Q: The target is an anti-sigma factor antagonist from Nocardiopsaceae, and the binder is an 80-residue minibinder.

Target: MHRLGLSTRVENHSVIVSVEGDLDIATADDLHEHVLSAIDKHGPWLILDLTGLEFMDSSGLNVVINAYRSVKEHGGSLALAAPNERVTKVVRLVGLHRQVPVHNSVSAAVNAMELLESKQQAG

Starting design: SALSAKELFELMKELAGREPEYSDEEIEEGEEYDFEANGEPYYVKLVDDNLFIYDEEDGILLFTMPFDKDKNPFKIRKRQ

Modelled complex:
């Protein structure tokens, strides 16, 4: 039985959820609950750090899509950071990259998110 | 719960703004079919009740999903 490694940190005004392992039917609910708690506690500017994510099936993708919808409903945004090649292709297959920025690193995602939040607050 | 082929296609429509383009072509068990999503080429193969989706360029299996033969939402073309 796979276990999903999940952790949260805040950097600037972004909440960063780091995901390690496989995201599938056995682990998808863990991420879902973790993300909802994280955005409730820290706000809706969410970065999913996918550096440690090895594999994602349709159950996992569904959780990511629901996270996207949740942050949009709360006036925030979602970004994905550091997905591997396979995960990147799944994201592109469904067209999520058209709605959600995909960055090569967490630091790039944080910088972009800070700029986006600043522009929305200014005006 | 896993996304079905129909649910995946509705999601692709939501994210990319693409209207579904249904094909009269039926997916035959074990045959390979090309399709394009979001400007990228893929191919699919039906094995039992599951659709297997592969990246066209390297042939890596990307995704599997339950598939209902009577509700094919894909514009497909039999692969050469």
């Amino acid at each position: 039985m796979h276990r999903l490694g999940l952790s949260t940190r805040v950097e600037n005004h972004s909440v960063i959820v780091s995901v390690e392992g496989d995201l599938d039917i056995a682990t998808a609910d863990d991420l879902h609950e973790h993300v909802l708690s994280a955005i409730d506690k820290h706000g809706p500017w969410l970065i999913l750090d996918l550096t440690g994510l090895e594999f994602m099936d349709s159950s996992g993708l569904n959780v990511v899509i629901n996270a996207y919808r949740s942050v949009k409903e709360h006036g925030g945004s979602l970004a994905l950071a550091a997905p591997n090649e396979r995960v990147t292709k799944v994201v592109r297959l469904v067209g999520l990259h058209r709605q959600v920025p995909v960055h090569n690193s967490v630091s790039a995602a944080v910088n972009a998110m800070e700029l986006l939040e600043s522009k929305q607050q200014a005006g | 719960s896993a996304l079905s082929a129909k649910e995946l296609f509705e999601l692709m429509k939501e994210l990319a703004g693409r209207e579904p383009e249904y094909s009269d072509e039926e997916i035959e068990e074990g045959e390979e079919y090309d399709f394009e999503a979001n400007g990228e080429p893929y191919y699919v193969k039906l094995v039992d009740d599951n659709l297997f989706i592969y990246d066209e360029e390297d042939g890596i299996l990307l995704f599997t999903m339950p598939f209902d033969k009577d509700k094919n939402p894909f514009k497909i073309r039999k692969r050469q």

How does the binder sit?

A: All structures and binding effects here are computed rather than measured, and may be mistaken. The binder's first helix lays Leu8, Leu11, Met12 and Leu15 across a hydrophobic patch including target Ile65, Val94 and Leu96. Its strands gather around target Leu93, with binder Phe63 also reaching target Leu61 and Val90. Acidic binder residues pair with target Arg69, Lys89 and Arg92.

Q: Binder Leu8, in that helix, rests on target Val94. Could Leu8Arg give a tighter hold?

A: No, the predicted hold is looser, so leucine stays. The variant cannot be placed reliably, but a charge probably suits this nonpolar patch poorly.

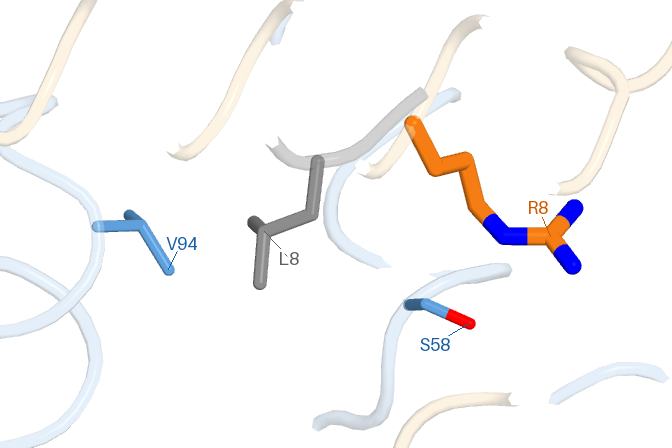
Leu8Arg, with the old side chain in gray, the new in orange, and target Ser58 and Val94 in blue. Each close-up shows one of several predicted models, with close polar atoms joined by dashes; the text goes by what most predictions agree on, which may be fewer bonds.

Q: Binder loop residue Arg18 has no lasting contact, and Thr64, on the fourth strand, grazes target Ser58. Is the Arg18Tyr plus Thr64Ile variant tighter or looser than the start?

A: Tighter, as modelled, and both mutations carry forward. Tyr18 still finds no regular partner and Ile64 only brushes Ser58, so the contacts don't explain the gain, and neither mutation can take sole credit.

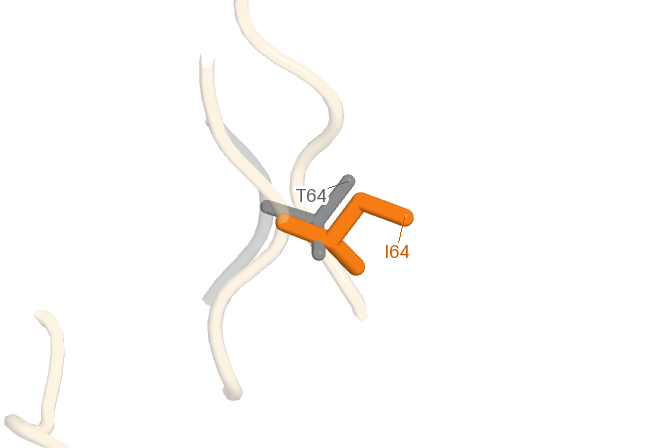
Thr64Ile, with no target residue near enough to draw.

Q: Binder Lys71 lies in a loop without settled target contact. Evaluate Lys71Ser: better, worse or equivalent?

A: Equivalent in the predictions, so it is not kept. Serine doesn't engage the target either, which is probably why.

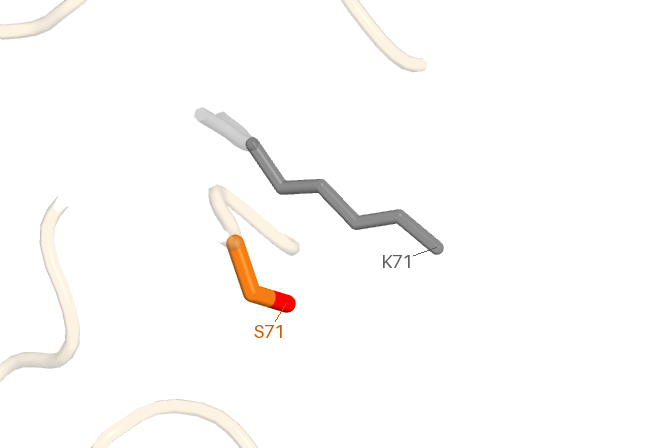
Lys71Ser, with no target residue in drawing range.

Q: Binder Phe63, on the fourth strand, nestles against target Asp57, Ser58, Leu61 and Val90. Before I order Phe63Val, does it hurt binding?

A: Yes, predicted binding suffers, and phenylalanine stays. Valine merely skims Ser58. Binder Glu57 gains a salt bridge to target Lys89, but the binder's N-terminus loses contacts with target Asn62. Valine seems too short to span this surface.

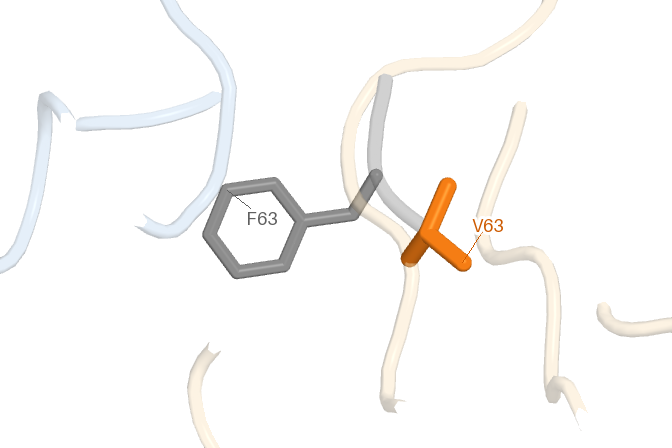
Phe63Val, with the old binder laid onto the new pose and no target residue close enough to show.

Q: Binder Ala37, on the first strand, just reaches target Leu93. Could Ala37Val tighten the hold?

A: Yes, a tighter hold is predicted, making this the best design so far. Val37 presses against Leu93, and binder Ala2 settles on target Ser59. The added nonpolar bulk plausibly outweighs losing binder Phe35's contact with Leu93 and binder Asn38's hydrogen bond to the target Arg92 backbone.

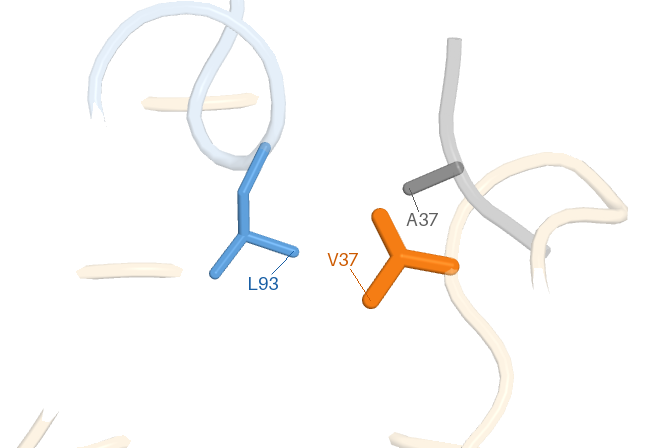
Ala37Val beside target Leu93.

Q: Binder Ile53, on the third strand, now lightly touches target Leu93. Relative to the best design so far, is Ile53Tyr tighter or looser?

A: Far looser, by prediction, so isoleucine remains. There is no trustworthy pose to read contacts from, though the large ring may crowd the strands where they meet Leu93.

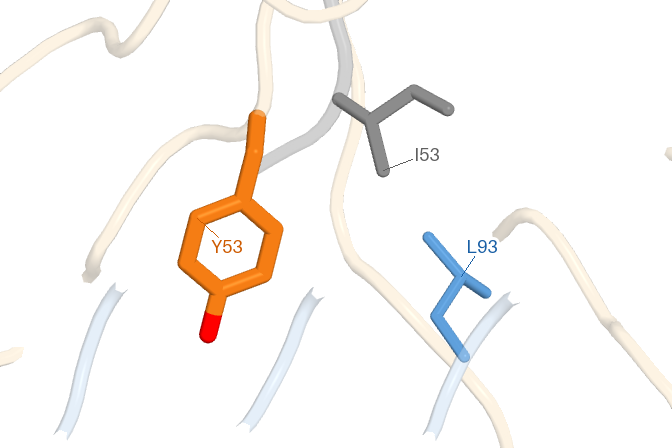
Ile53Tyr laid onto the earlier design's pose, with target Leu93.

Q: This step returns to binder Leu8, against target Val94. Is Leu8Val better, worse or equivalent?

A: A better binder, as computed, and it is kept. Val8 only grazes target Ser58 and Val94, while binder Met12 gains contact with target Leu93. A smaller side chain that stays nonpolar, unlike arginine, may let the helix seat more snugly.

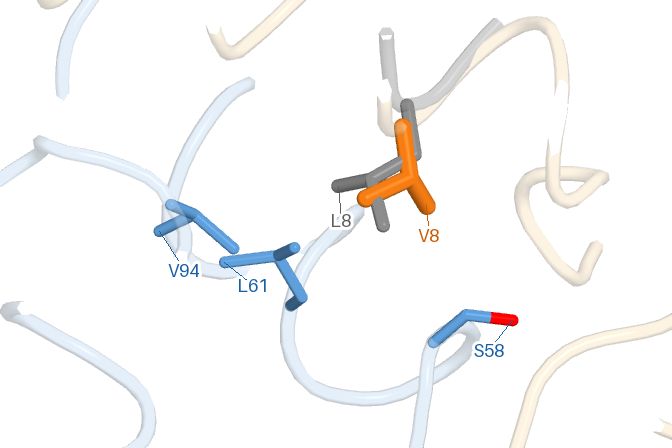
Leu8Val with target Ser58, Leu61 and Val94.

Q: Binder helix residue Leu15 lies against target Gly95, Leu96 and Gln99, its backbone hydrogen-bonding to Gln99. Before Leu15Phe goes on the order sheet, does it hurt?

A: No, it is predicted to be essentially neutral, and leucine stays. The ring adds target Ile65 and Tyr68, but binder Ile53 eases off target Leu93 and binder Asp58 loses its salt bridge to target Lys89. The gains and losses may cancel.

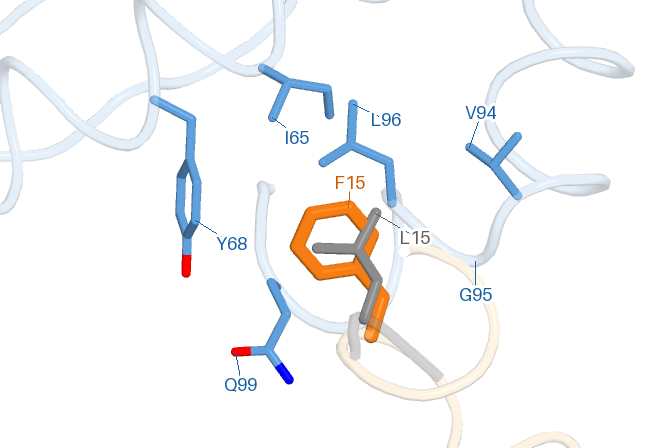
Leu15Phe among target Ile65, Tyr68, Gly95, Leu96 and Gln99.

Q: Binder Glu56, in a loop, has no consistent target partner. Could Glu56Asp give a tighter hold?

A: No, the modelled hold stays similar, and the mutation is dropped. Aspartate keeps the charge and likewise lacks a partner, so presumably little changes.

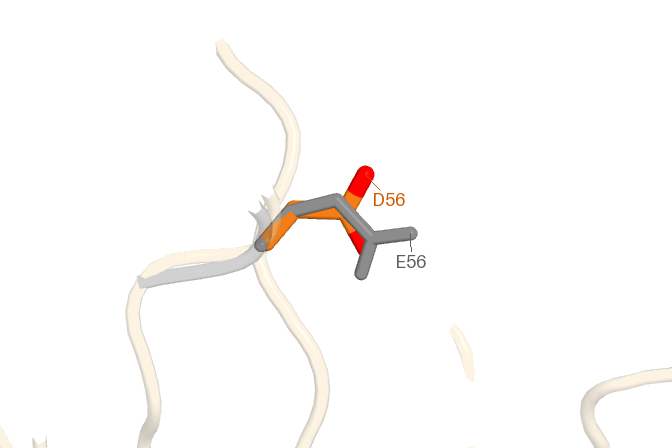
Glu56Asp, with no target residue close enough to appear.

Q: In the binder helix, Val8 brushes target Ser58 and Val94, and Met12 covers target Leu93 and Val94. Is Val8Asn with Met12Phe tighter or looser?

A: Much looser in the predictions, so neither is kept. Asn8 only skims Ser58, Phe12 keeps Val94 but loses Leu93, and binder Leu3 loses its links to target Ser58 and Leu61. A polar amide by the hydrophobic patch, a rigid ring replacing flexible methionine, or both could be responsible.

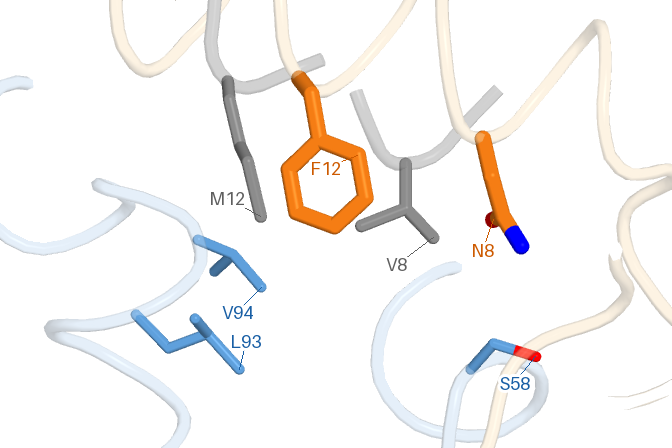
Val8Asn and Met12Phe with target Ser58, Leu93 and Val94.

Q: Binder loop residue Ile60 leans on target Arg86. How does Ile60Glu rate: better, worse or equivalent?

A: Equivalent, as computed, so isoleucine stays. Glutamate keeps the contact and adds a salt bridge to Arg86, but the cost of taking those charges partly out of water may offset it.

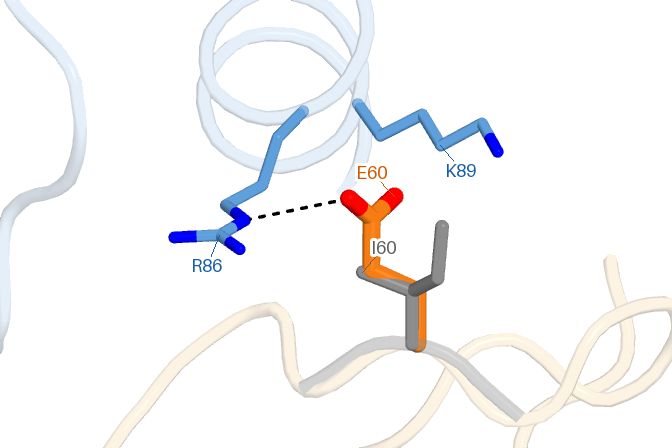
Ile60Glu near target Arg86 and Lys89.

Q: Binder Leu11, in the helix, meets target Leu61 and Ile65. Before I order Leu11Ile, does it cost any binding?

A: No, it is expected to be about neutral, and is not adopted. Ile11 holds Ile65 but gives up Leu61, and binder Ala2 comes off target Ser59. The remaining hydrophobic contact apparently suffices.

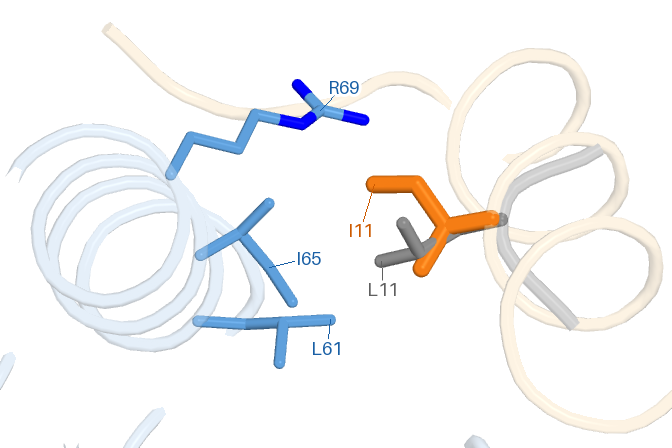
Leu11Ile with target Leu61, Ile65 and Arg69.

Q: Binder loop residue Asn38 now only grazes target Arg98. Could Asn38Met strengthen the hold?

A: No, the predicted hold is similar, so asparagine remains. Met38 rests on target Gly95 and binder Phe63 picks up target Leu93, perhaps balanced by losing the salt bridge from binder Asp58 to target Lys89.

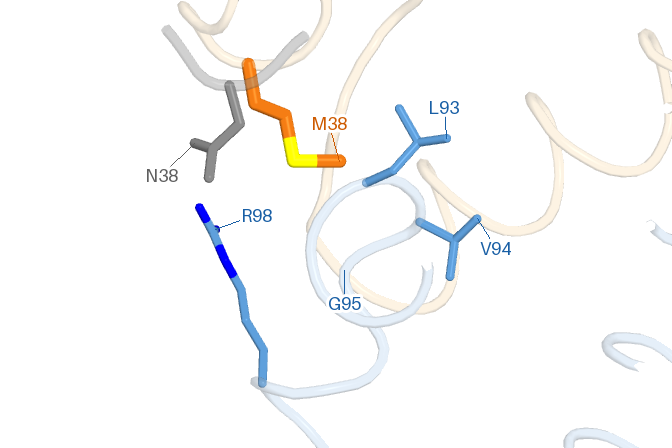
Asn38Met alongside target Leu93, Val94, Gly95 and Arg98.

Q: And Asn38Gln, at that same light contact with target Arg98: tighter or looser than the best design so far?

A: Neither; computed affinity is about the same, and it is set aside. Gln38 makes no lasting contact. With asparagine, methionine and glutamine performing alike, this position probably contributes little.

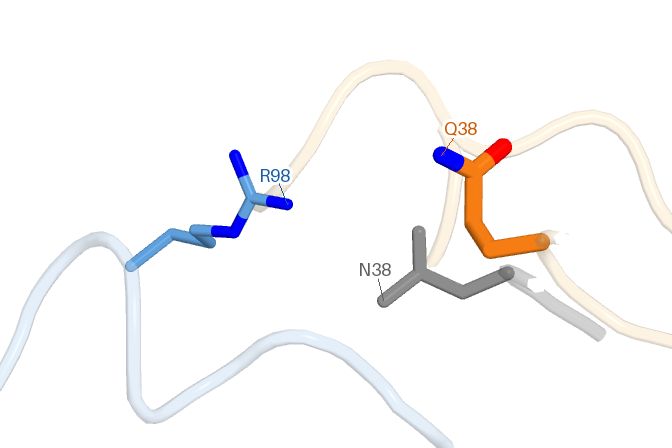
Asn38Gln with target Arg98.

Q: Binder Ala16, in the helix, sits against target Gly95 and Arg98. Evaluate Ala16Asp: better, worse or equivalent?

A: Equivalent by prediction, so alanine stays. Aspartate retains both contacts and forms a salt bridge with Arg98, while binder Met12 loses target Leu93. The charge pair may only repay the lost packing.

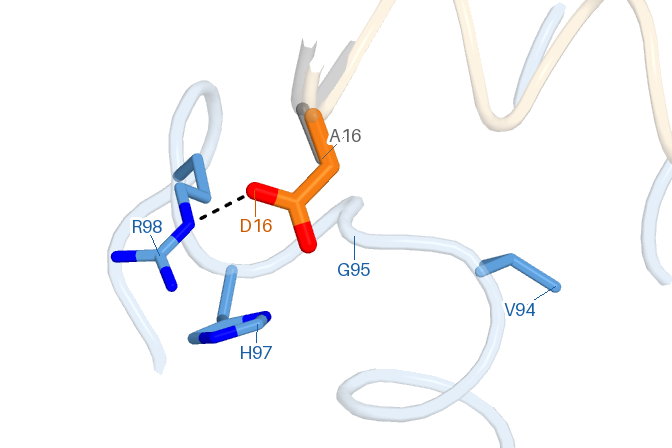
Ala16Asp with target Val94, Gly95, His97 and Arg98.

Q: In the binder's loops, Leu3 lies on target Leu61 and Asn62 with a backbone hydrogen bond to target Ser58, and Asp58 pairs with target Lys89. Before I order Leu3Ser with Asp58Tyr, does the pair hurt?

A: Yes, modelled binding suffers, and neither is kept. Ser3 only brushes Asn62, and Tyr58 grazes Lys89 without the salt bridge. Binder Ser1, Ala2 and Met12 also lose contacts, though Val8 and Leu15 gain some. A loosened N-terminus, the missing charge pair, or both could explain it.

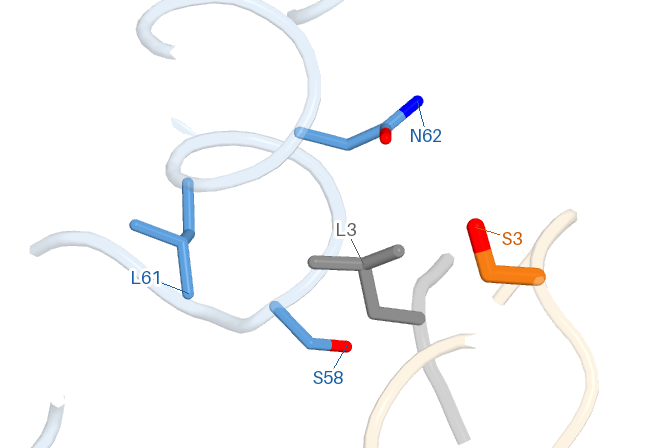
Leu3Ser with target Ser58, Leu61 and Asn62.

Q: Which design comes out best overall?

A: The one carrying Leu8Val, Arg18Tyr, Ala37Val and Thr64Ile. It is predicted to bind far better than the start, with a confidently modelled interface. In this complex, binder Ile64 rests on target Phe55 and shares a backbone-to-backbone hydrogen bond with target Ser58.

Final design: SALSAKEVFELMKELAGYEPEYSDEEIEEGEEYDFEVNGEPYYVKLVDDNLFIYDEEDGILLFIMPFDKDKNPFKIRKRQ

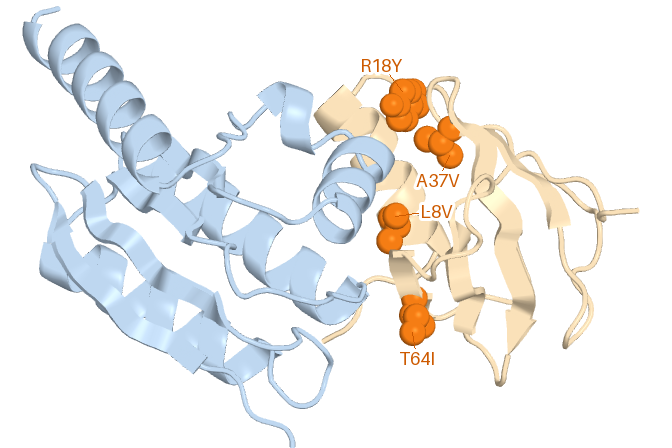
The final complex, with the target pale blue, the binder pale orange, and side chains that differ from the start as orange spheres.

Q: What does this target want from a binder?

A: The predictions favor well-fitted nonpolar side chains over target Leu61, Ile65, Val90, Leu93 and Val94. On the binder helix, that means a compact valine at 8, with Met12 retained and hydrophobic residues at 11 and 15, where isoleucine and phenylalanine respectively are tolerated. On the strands, they favor a large ring at 63, and Val37 and Ile53 against target Leu93. Tyr18 and Ile64 are supported only as a pair.

Around that core, binder Leu3 holds down the N-terminus, Glu14 pairs with target Arg69, and Asp55 and Asp58 pair with target Lys89. Extra salt bridges to target Arg86 or Arg98 bring no predicted gain. The predictions argue against arginine at binder position 8, tyrosine at 53 and valine at 63, and against combining Val8Asn with Met12Phe or Leu3Ser with Asp58Tyr.